The target is a phosphotyrosine protein phosphatase I domain-containing protein from Eubacteriales, possibly one domain of a longer chain. Its binding site was built mostly from loops, with a few helical residues contributing.

Target sequence: MRIVFVCTGNTCRSPMAEGLARGILGADIQVESAGLAAWEGEPAAAQAVQVLKEKGIDLTSHQARLARREILASADWIIPMTGAHEVQLKGAFPEFAAKIKRLGRWAGDGKDQDIPDPWGGSVERYRRCAEDMEALLHKVKASLEGRH

Starting design, a 73-residue minibinder: SEERVDAILFRMIRILRERVRRSGHPNADEFFRELDRIDRALRRAAQSPDPEDRFETRVRVLMRLIQPSDGLQ

Modelled complex:
């Protein structure tokens, strides 16, 4: 199973989600990330690097990349961080609409909560963002294990 | 026209720079760096001979301008 997380810049939310998911969902699930408006090659935000380092996850080698058709075509699931990202993805890539599902909906939480953009905020805002995504990813793990 | 669209986008950048300046935001440098990067991308795209590159860059810039705008709330 291959999963691609998508946000705007691929420097804050989606790199953190990628790092967290790689640790939580296990080695059988391939995890990547991209941005709808990424500056290609941009490193993860320093606050994202710091927060994930506190969790034992190294983001220092991350390079932002644009959510190109080729990357999205290879995915089994495309996971936007917000409803706005979801609309943008479905508009640009209608052929992939069936595999686009927001993280909260993918988790089966019953709430379609957006992951708030921590950009421009404090390390603490990034930490809360990471914790929210981590909680949702644990629900995804439980759901995938319960299917067996 | 493309010139009119670019004039609007450069005005948005100018407005956002002033809002950052007035806000006293503790992460103001991060906002200024992003606005500078957006400005450079627009200027570079305006000189691109490829109309697809010009269009795609403007779409990306618009998406990125929403982030600093929201972050000042």

All structures and effects on binding described here came from a prediction model, not from experiments.

The binder initially presented its second and third helices to target Leu36, Ala37, Trp39, Glu42, Leu66, Gln88, Asp117 and Trp119, while a loop reached target Gly120. Each mutant carried several replacements in the binder and was compared with the baseline, the best design up to that point.

The first mutant, A41P, R64A and Q67R, was predicted to destabilize the complex severely. Binder Ala41 had rested on target Trp39, Arg64 had hydrogen-bonded to the target's Ala37 backbone, and Gln67 to its Asp117. The mutant had no reliable pose, so new contacts could not be read. Proline may have disrupted the second helix, and alanine could not supply arginine's side-chain bond.

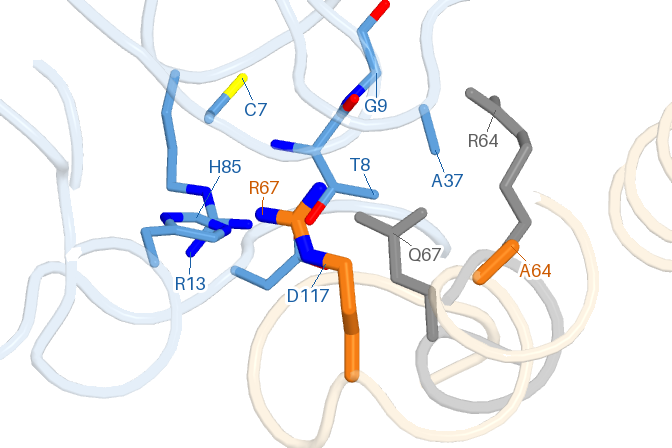
R64A and Q67R laid onto the earlier pose near target Ala37 and Asp117, with old side chains gray, new ones orange and target residues blue. These views use one predicted model apiece and draw its polar contacts as dashes; the description keeps to bonds found in a majority of the models.

F31M, R60K and R64Q gave a large predicted loss. In the baseline, Phe31 lay against target Trp119 and Gly120, Arg60 against target Ala37 and Leu66, and Arg64 against target Ala37 and Trp39. Again the binder could not be placed with confidence, although these replacements looked fairly conservative.

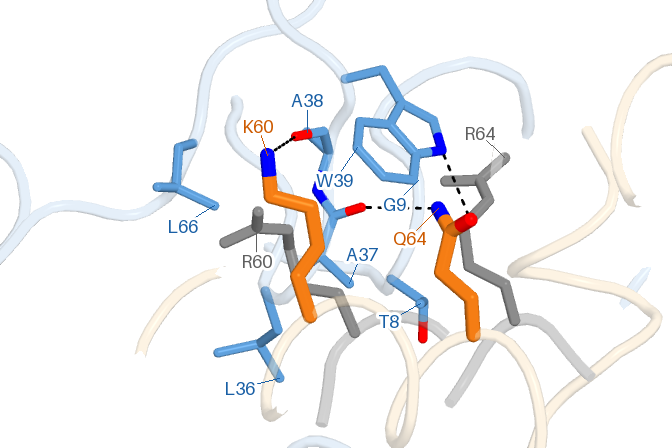
R64Q and R60K beside target Ala37, Trp39 and Leu66.

With N27Q, E30Q and G71A, the modelled interface improved. In the binder's loop, Asn27 had bonded only to the target's Gly120 backbone. The longer Gln27 also reached the target's Gln47 and Gly121 backbone, and binder His25 gained a bond to Gly120. Gln30 stayed on target Trp119, and Ala71 added a methyl group against that ring, where glycine had made no steady contact. This became the baseline.

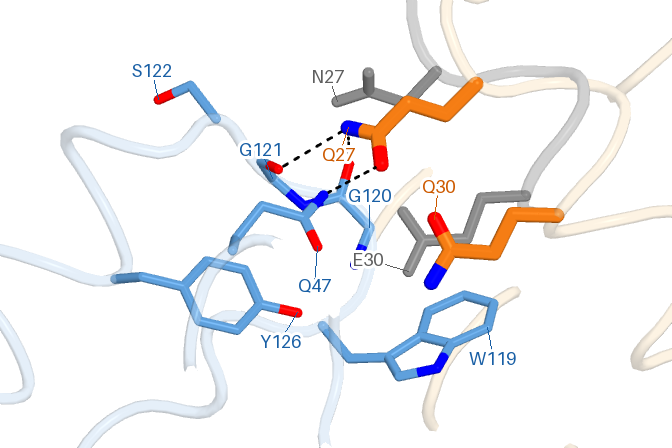
N27Q and E30Q near target Gln47, Trp119, Gly120 and Gly121.

A41H, V61A and P68V were predicted to boost binding further. His41 offered target Trp39 a ring in place of a methyl group, while Ala61 only grazed it. Val68 kept proline's contact with target Trp119 and may have suited the third helix better. The gain came even though the binder's loop lost its bonds to the target's glycine backbones and binder Glu34 sat near target Glu42, a like charge. All three replacements were carried forward.

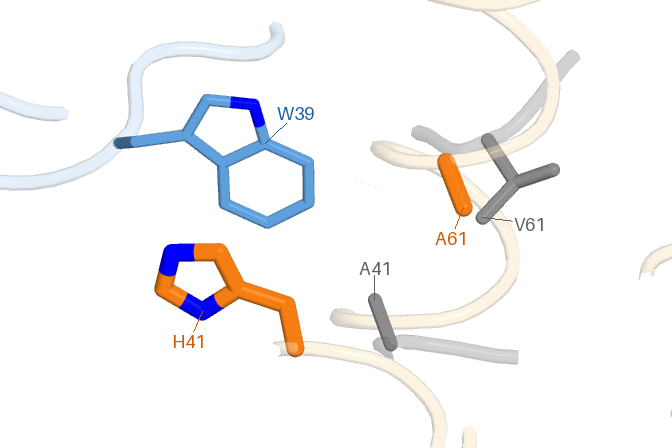
A41H and V61A beside target Trp39.

The modelled interface deteriorated sharply with E34K, M63I and Q67M. Lys34 removed the like-charge pairing but gave up a hydrogen bond to target Trp39. Branched Ile63 scarcely reached the target, whereas methionine had lain across its Leu36 and Ala37. Met67 lacked glutamine's amide and lost the bond to target Asp117. The two weakened contacts on the third helix plausibly outweighed any electrostatic benefit.

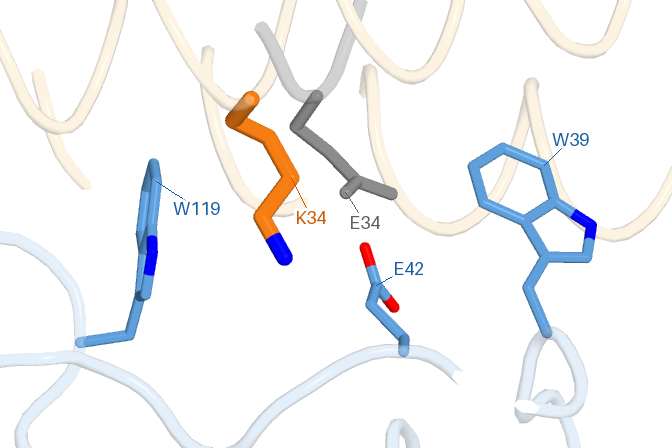
E34K among target Trp39, Glu42 and Trp119.

Q27H, R37K and R60L left predicted binding essentially unchanged. His27 traded the bond to target Gln47 for packing along target Gly120 to Ser122, and Lys37 preserved the salt bridge to target Glu42. Leu60 lost a bond to the target's Ala38 backbone but still covered its Ala37, Trp39 and Leu66, suggesting that arginine served here largely through its aliphatic stem. Binder Glu56 also gained a salt bridge to target Arg68. The baseline was retained.

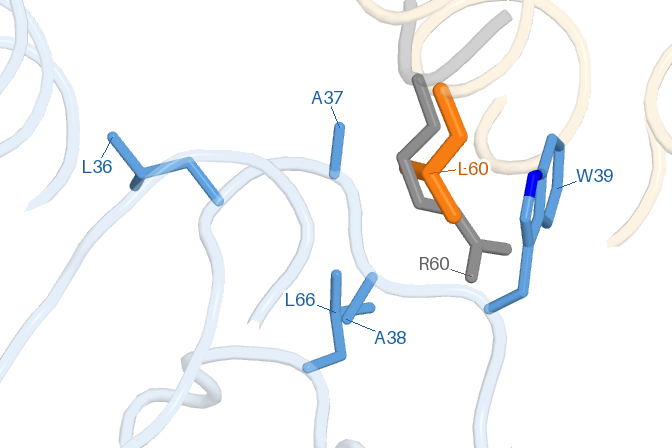
R60L against target Ala37, Ala38, Trp39 and Leu66.

Q30L, R64Y and A71G were predicted to diminish binding greatly. Tyr64 still bonded to the target's Ala37 backbone, but lost the salt bridge that Arg64 by then made with target Glu42. Leu30 could not replace glutamine's bond to target Gln47 and shifted from target Trp119 to Gly120. Gly71 also let go of Trp119, leaving that ring less covered.

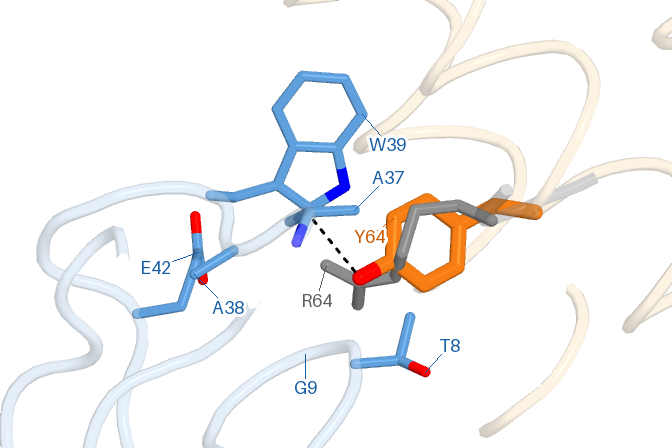
R64Y near target Ala37, Trp39 and Glu42.

A large predicted loss followed from R60N, M63F and R64Q. The shorter Asn60 kept the bond to the target's Ala38 backbone but no longer reached its Leu66, and Phe63 exchanged target Leu36 for Gln88. Gln64 held the bond to the target's Ala37 backbone without arginine's packing there or its salt bridge, so that bond alone seemed insufficient.

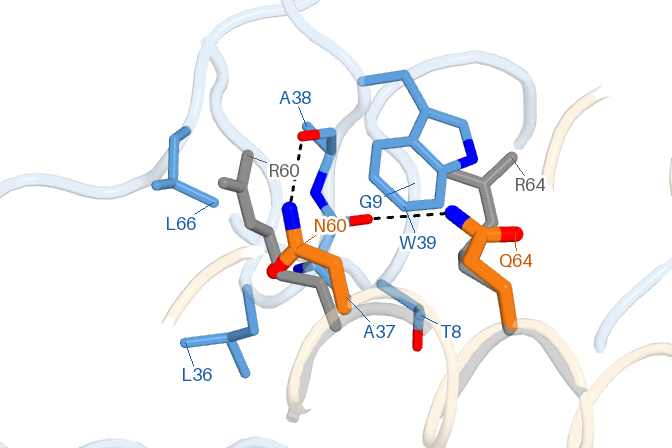
R60N and R64Q near target Ala37, Ala38, Trp39 and Leu66.

F31H, R37F and V68F were predicted to destabilize the complex markedly. His31 touched target Trp119 but no longer Gly120. Phe37 left target Trp39 and put an uncharged ring against target Glu42, where arginine had formed a salt bridge. Phe68 stayed on Trp119, but binder Gln30 and Gln67 lost contact with it, perhaps because the bulkier side chain altered the fit.

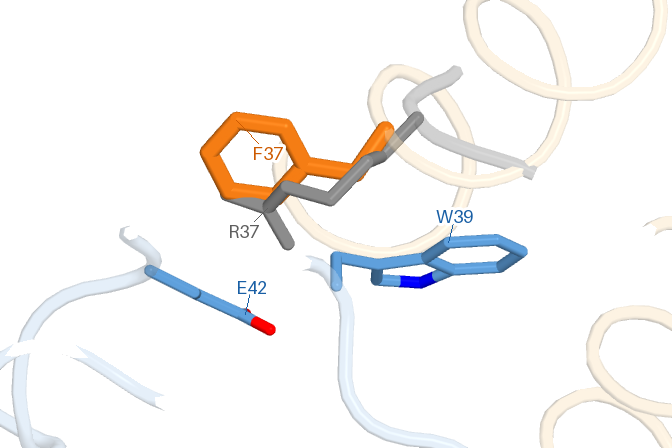
R37F beside target Trp39 and Glu42.

I8A, E34A and I66N produced a predicted gain. Ala34 stayed on target Trp119 and shed the negative charge near target Glu42, at the price of the bond to target Trp39. Relieved repulsion was a plausible cause, although lysine had offered that too in a mutant that lost other contacts. Binder positions 8 and 66 made no steady target contact before or after, so any effect from them was probably indirect. Binder Met63 also picked up target Gln88, and this mutant became the baseline.

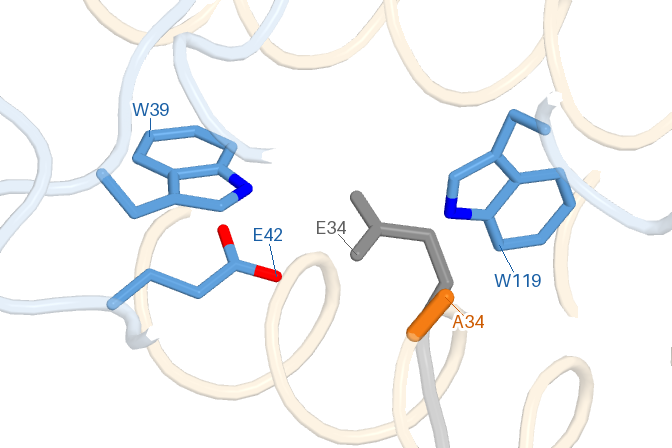
E34A among target Trp39, Glu42 and Trp119.

With H25Y, F31L and R64F, predicted binding fell steeply. Tyr25 bonded to the backbone of target Gly120, which histidine had only brushed, but Leu31 lost its packing on that glycine. Phe64 lay against target Thr8 and Trp39 with neither of arginine's polar interactions. Both of the binder's bonds to target Gln47 also disappeared.

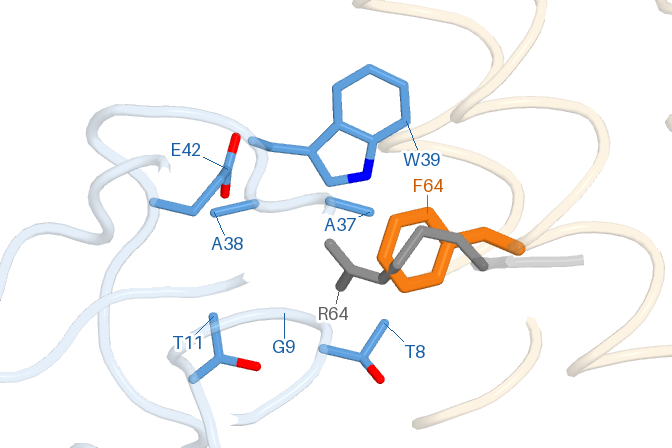
R64F near target Thr8, Ala37, Trp39 and Glu42.

R37S, Q67F and A71W made the modelled interface deteriorate badly. Ser37 lost the salt bridge to target Glu42 and hardly reached target Trp39. Phe67 set a nonpolar ring against target Asp117, removing a hydrogen-bond partner from the carboxylate. Trp71 contacted target Trp119 as alanine had, and its extra bulk evidently did not compensate.

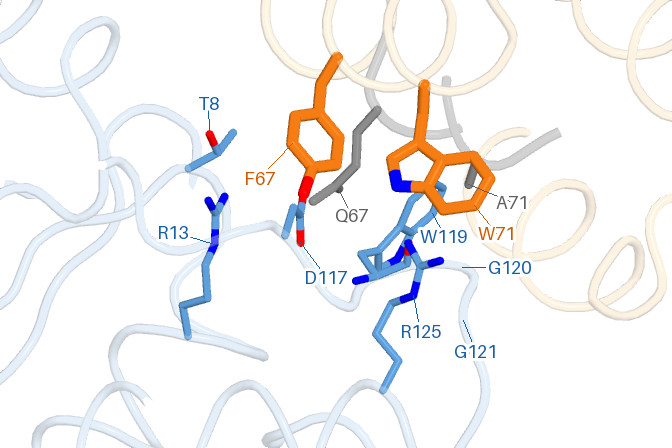
Q67F and A71W near target Asp117 and Trp119.

Q27K, R37V and R64N were predicted to diminish binding substantially. Lys27 lost the bond to target Gln47 and only skimmed the nearby loop. Val37 kept its packing and Asn64 kept the bond to the target's Ala37 backbone, but neither was charged. Target Glu42 thus lost both salt bridges, a likely contributor.

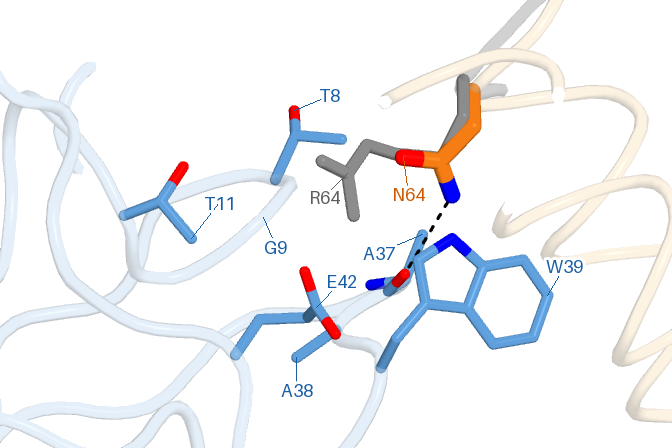
R64N near target Ala37, Trp39 and Glu42.

For R37L, M63L and R64E, the predicted loss was large. Leu37 still lay against target Trp39 and Glu42, but both salt bridges were gone. Glu64 reversed the charge, lost the bond to the target's Ala37 backbone and retained only Trp39. Leu63 made a marginal contact with Ala37, where the longer methionine had spanned target Leu36, Ala37 and Gln88.

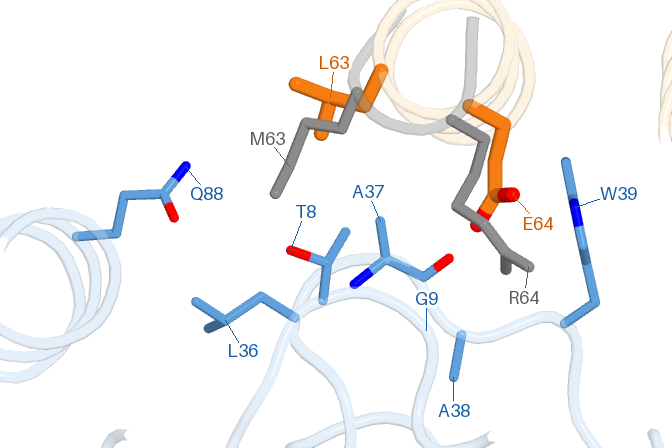
R64E and M63L near target Leu36, Ala37, Trp39 and Gln88.

Q27D, F31V and A71N were predicted to destabilize the complex strongly. Asp27 kept the bond to target Gln47 and Val31 stayed on target Trp119, but both lost their packing on target Gly120. Asn71 remained on Trp119 and added a bond to target Asp117. Uncovering the glycine may have mattered, though these modest changes did not fully explain so large a loss.

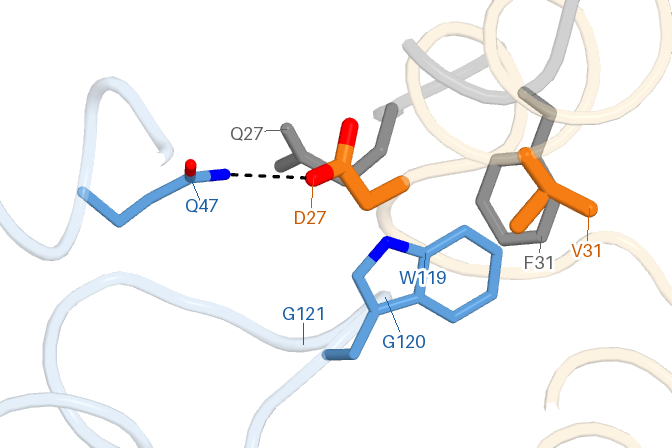
Q27D and F31V near target Gln47, Trp119 and Gly120.

V5A, D6N and Q27N made no appreciable difference to predicted binding. Binder positions 5 and 6, in the first helix, had no steady target contact in either form. Asn27 exchanged the bond to target Gln47 for bonds to the target's Gly120 and Gly121 backbones, apparently an even trade. The baseline stood.

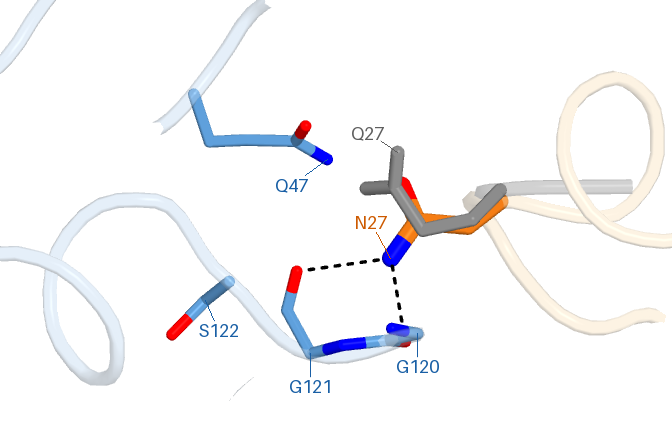
Q27N near target Gln47, Gly120 and Gly121.

The best design carried I8A, N27Q, E30Q, E34A, A41H, V61A, I66N, P68V and G71A. It was predicted to bind far better than the starting design, with a confidently modelled interface.

Final design: SEERVDAALFRMIRILRERVRRSGHPQADQFFRALDRIDRHLRRAAQSPDPEDRFETRVRALMRLNQVSDALQ

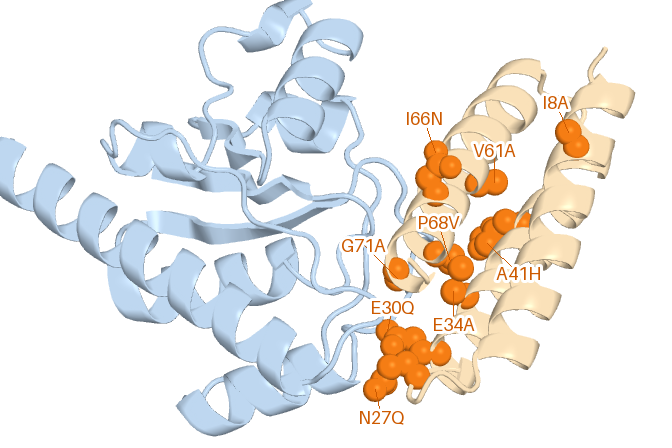
The whole final complex, with the target pale blue, the binder pale orange and side chains that differ from the start as orange spheres.

Because replacements always came in groups, preferences at single positions remained inferences. The predictions favored enclosing two target tryptophans: Trp39 with binder Arg37, His41, Thr57, Arg60 and Arg64, and Trp119 with binder Gln30, Phe31, Ala34, Gln67, Val68 and Ala71.

Arg64 combined packing, a bond to the target's Ala37 backbone and a salt bridge to its Glu42, and every mutant that replaced it fared far worse. So did those replacing Phe31, whose ring spanned target Trp119 and Gly120; Met63, whose flexible chain reached target Leu36, Ala37 and Gln88; or Gln67, whose amide bonded to target Asp117.

Elsewhere in the binder, the predictions favored a positive charge at 37, a small neutral residue at 34 and glutamine at 30 for target Gln47. Position 60 accepted arginine or leucine, and position 27 accepted glutamine, asparagine or histidine. They argued against acidic residues near target Glu42, uncharged ones at 37 or 64, large aromatics at 67, 68 or 71, and proline at 41.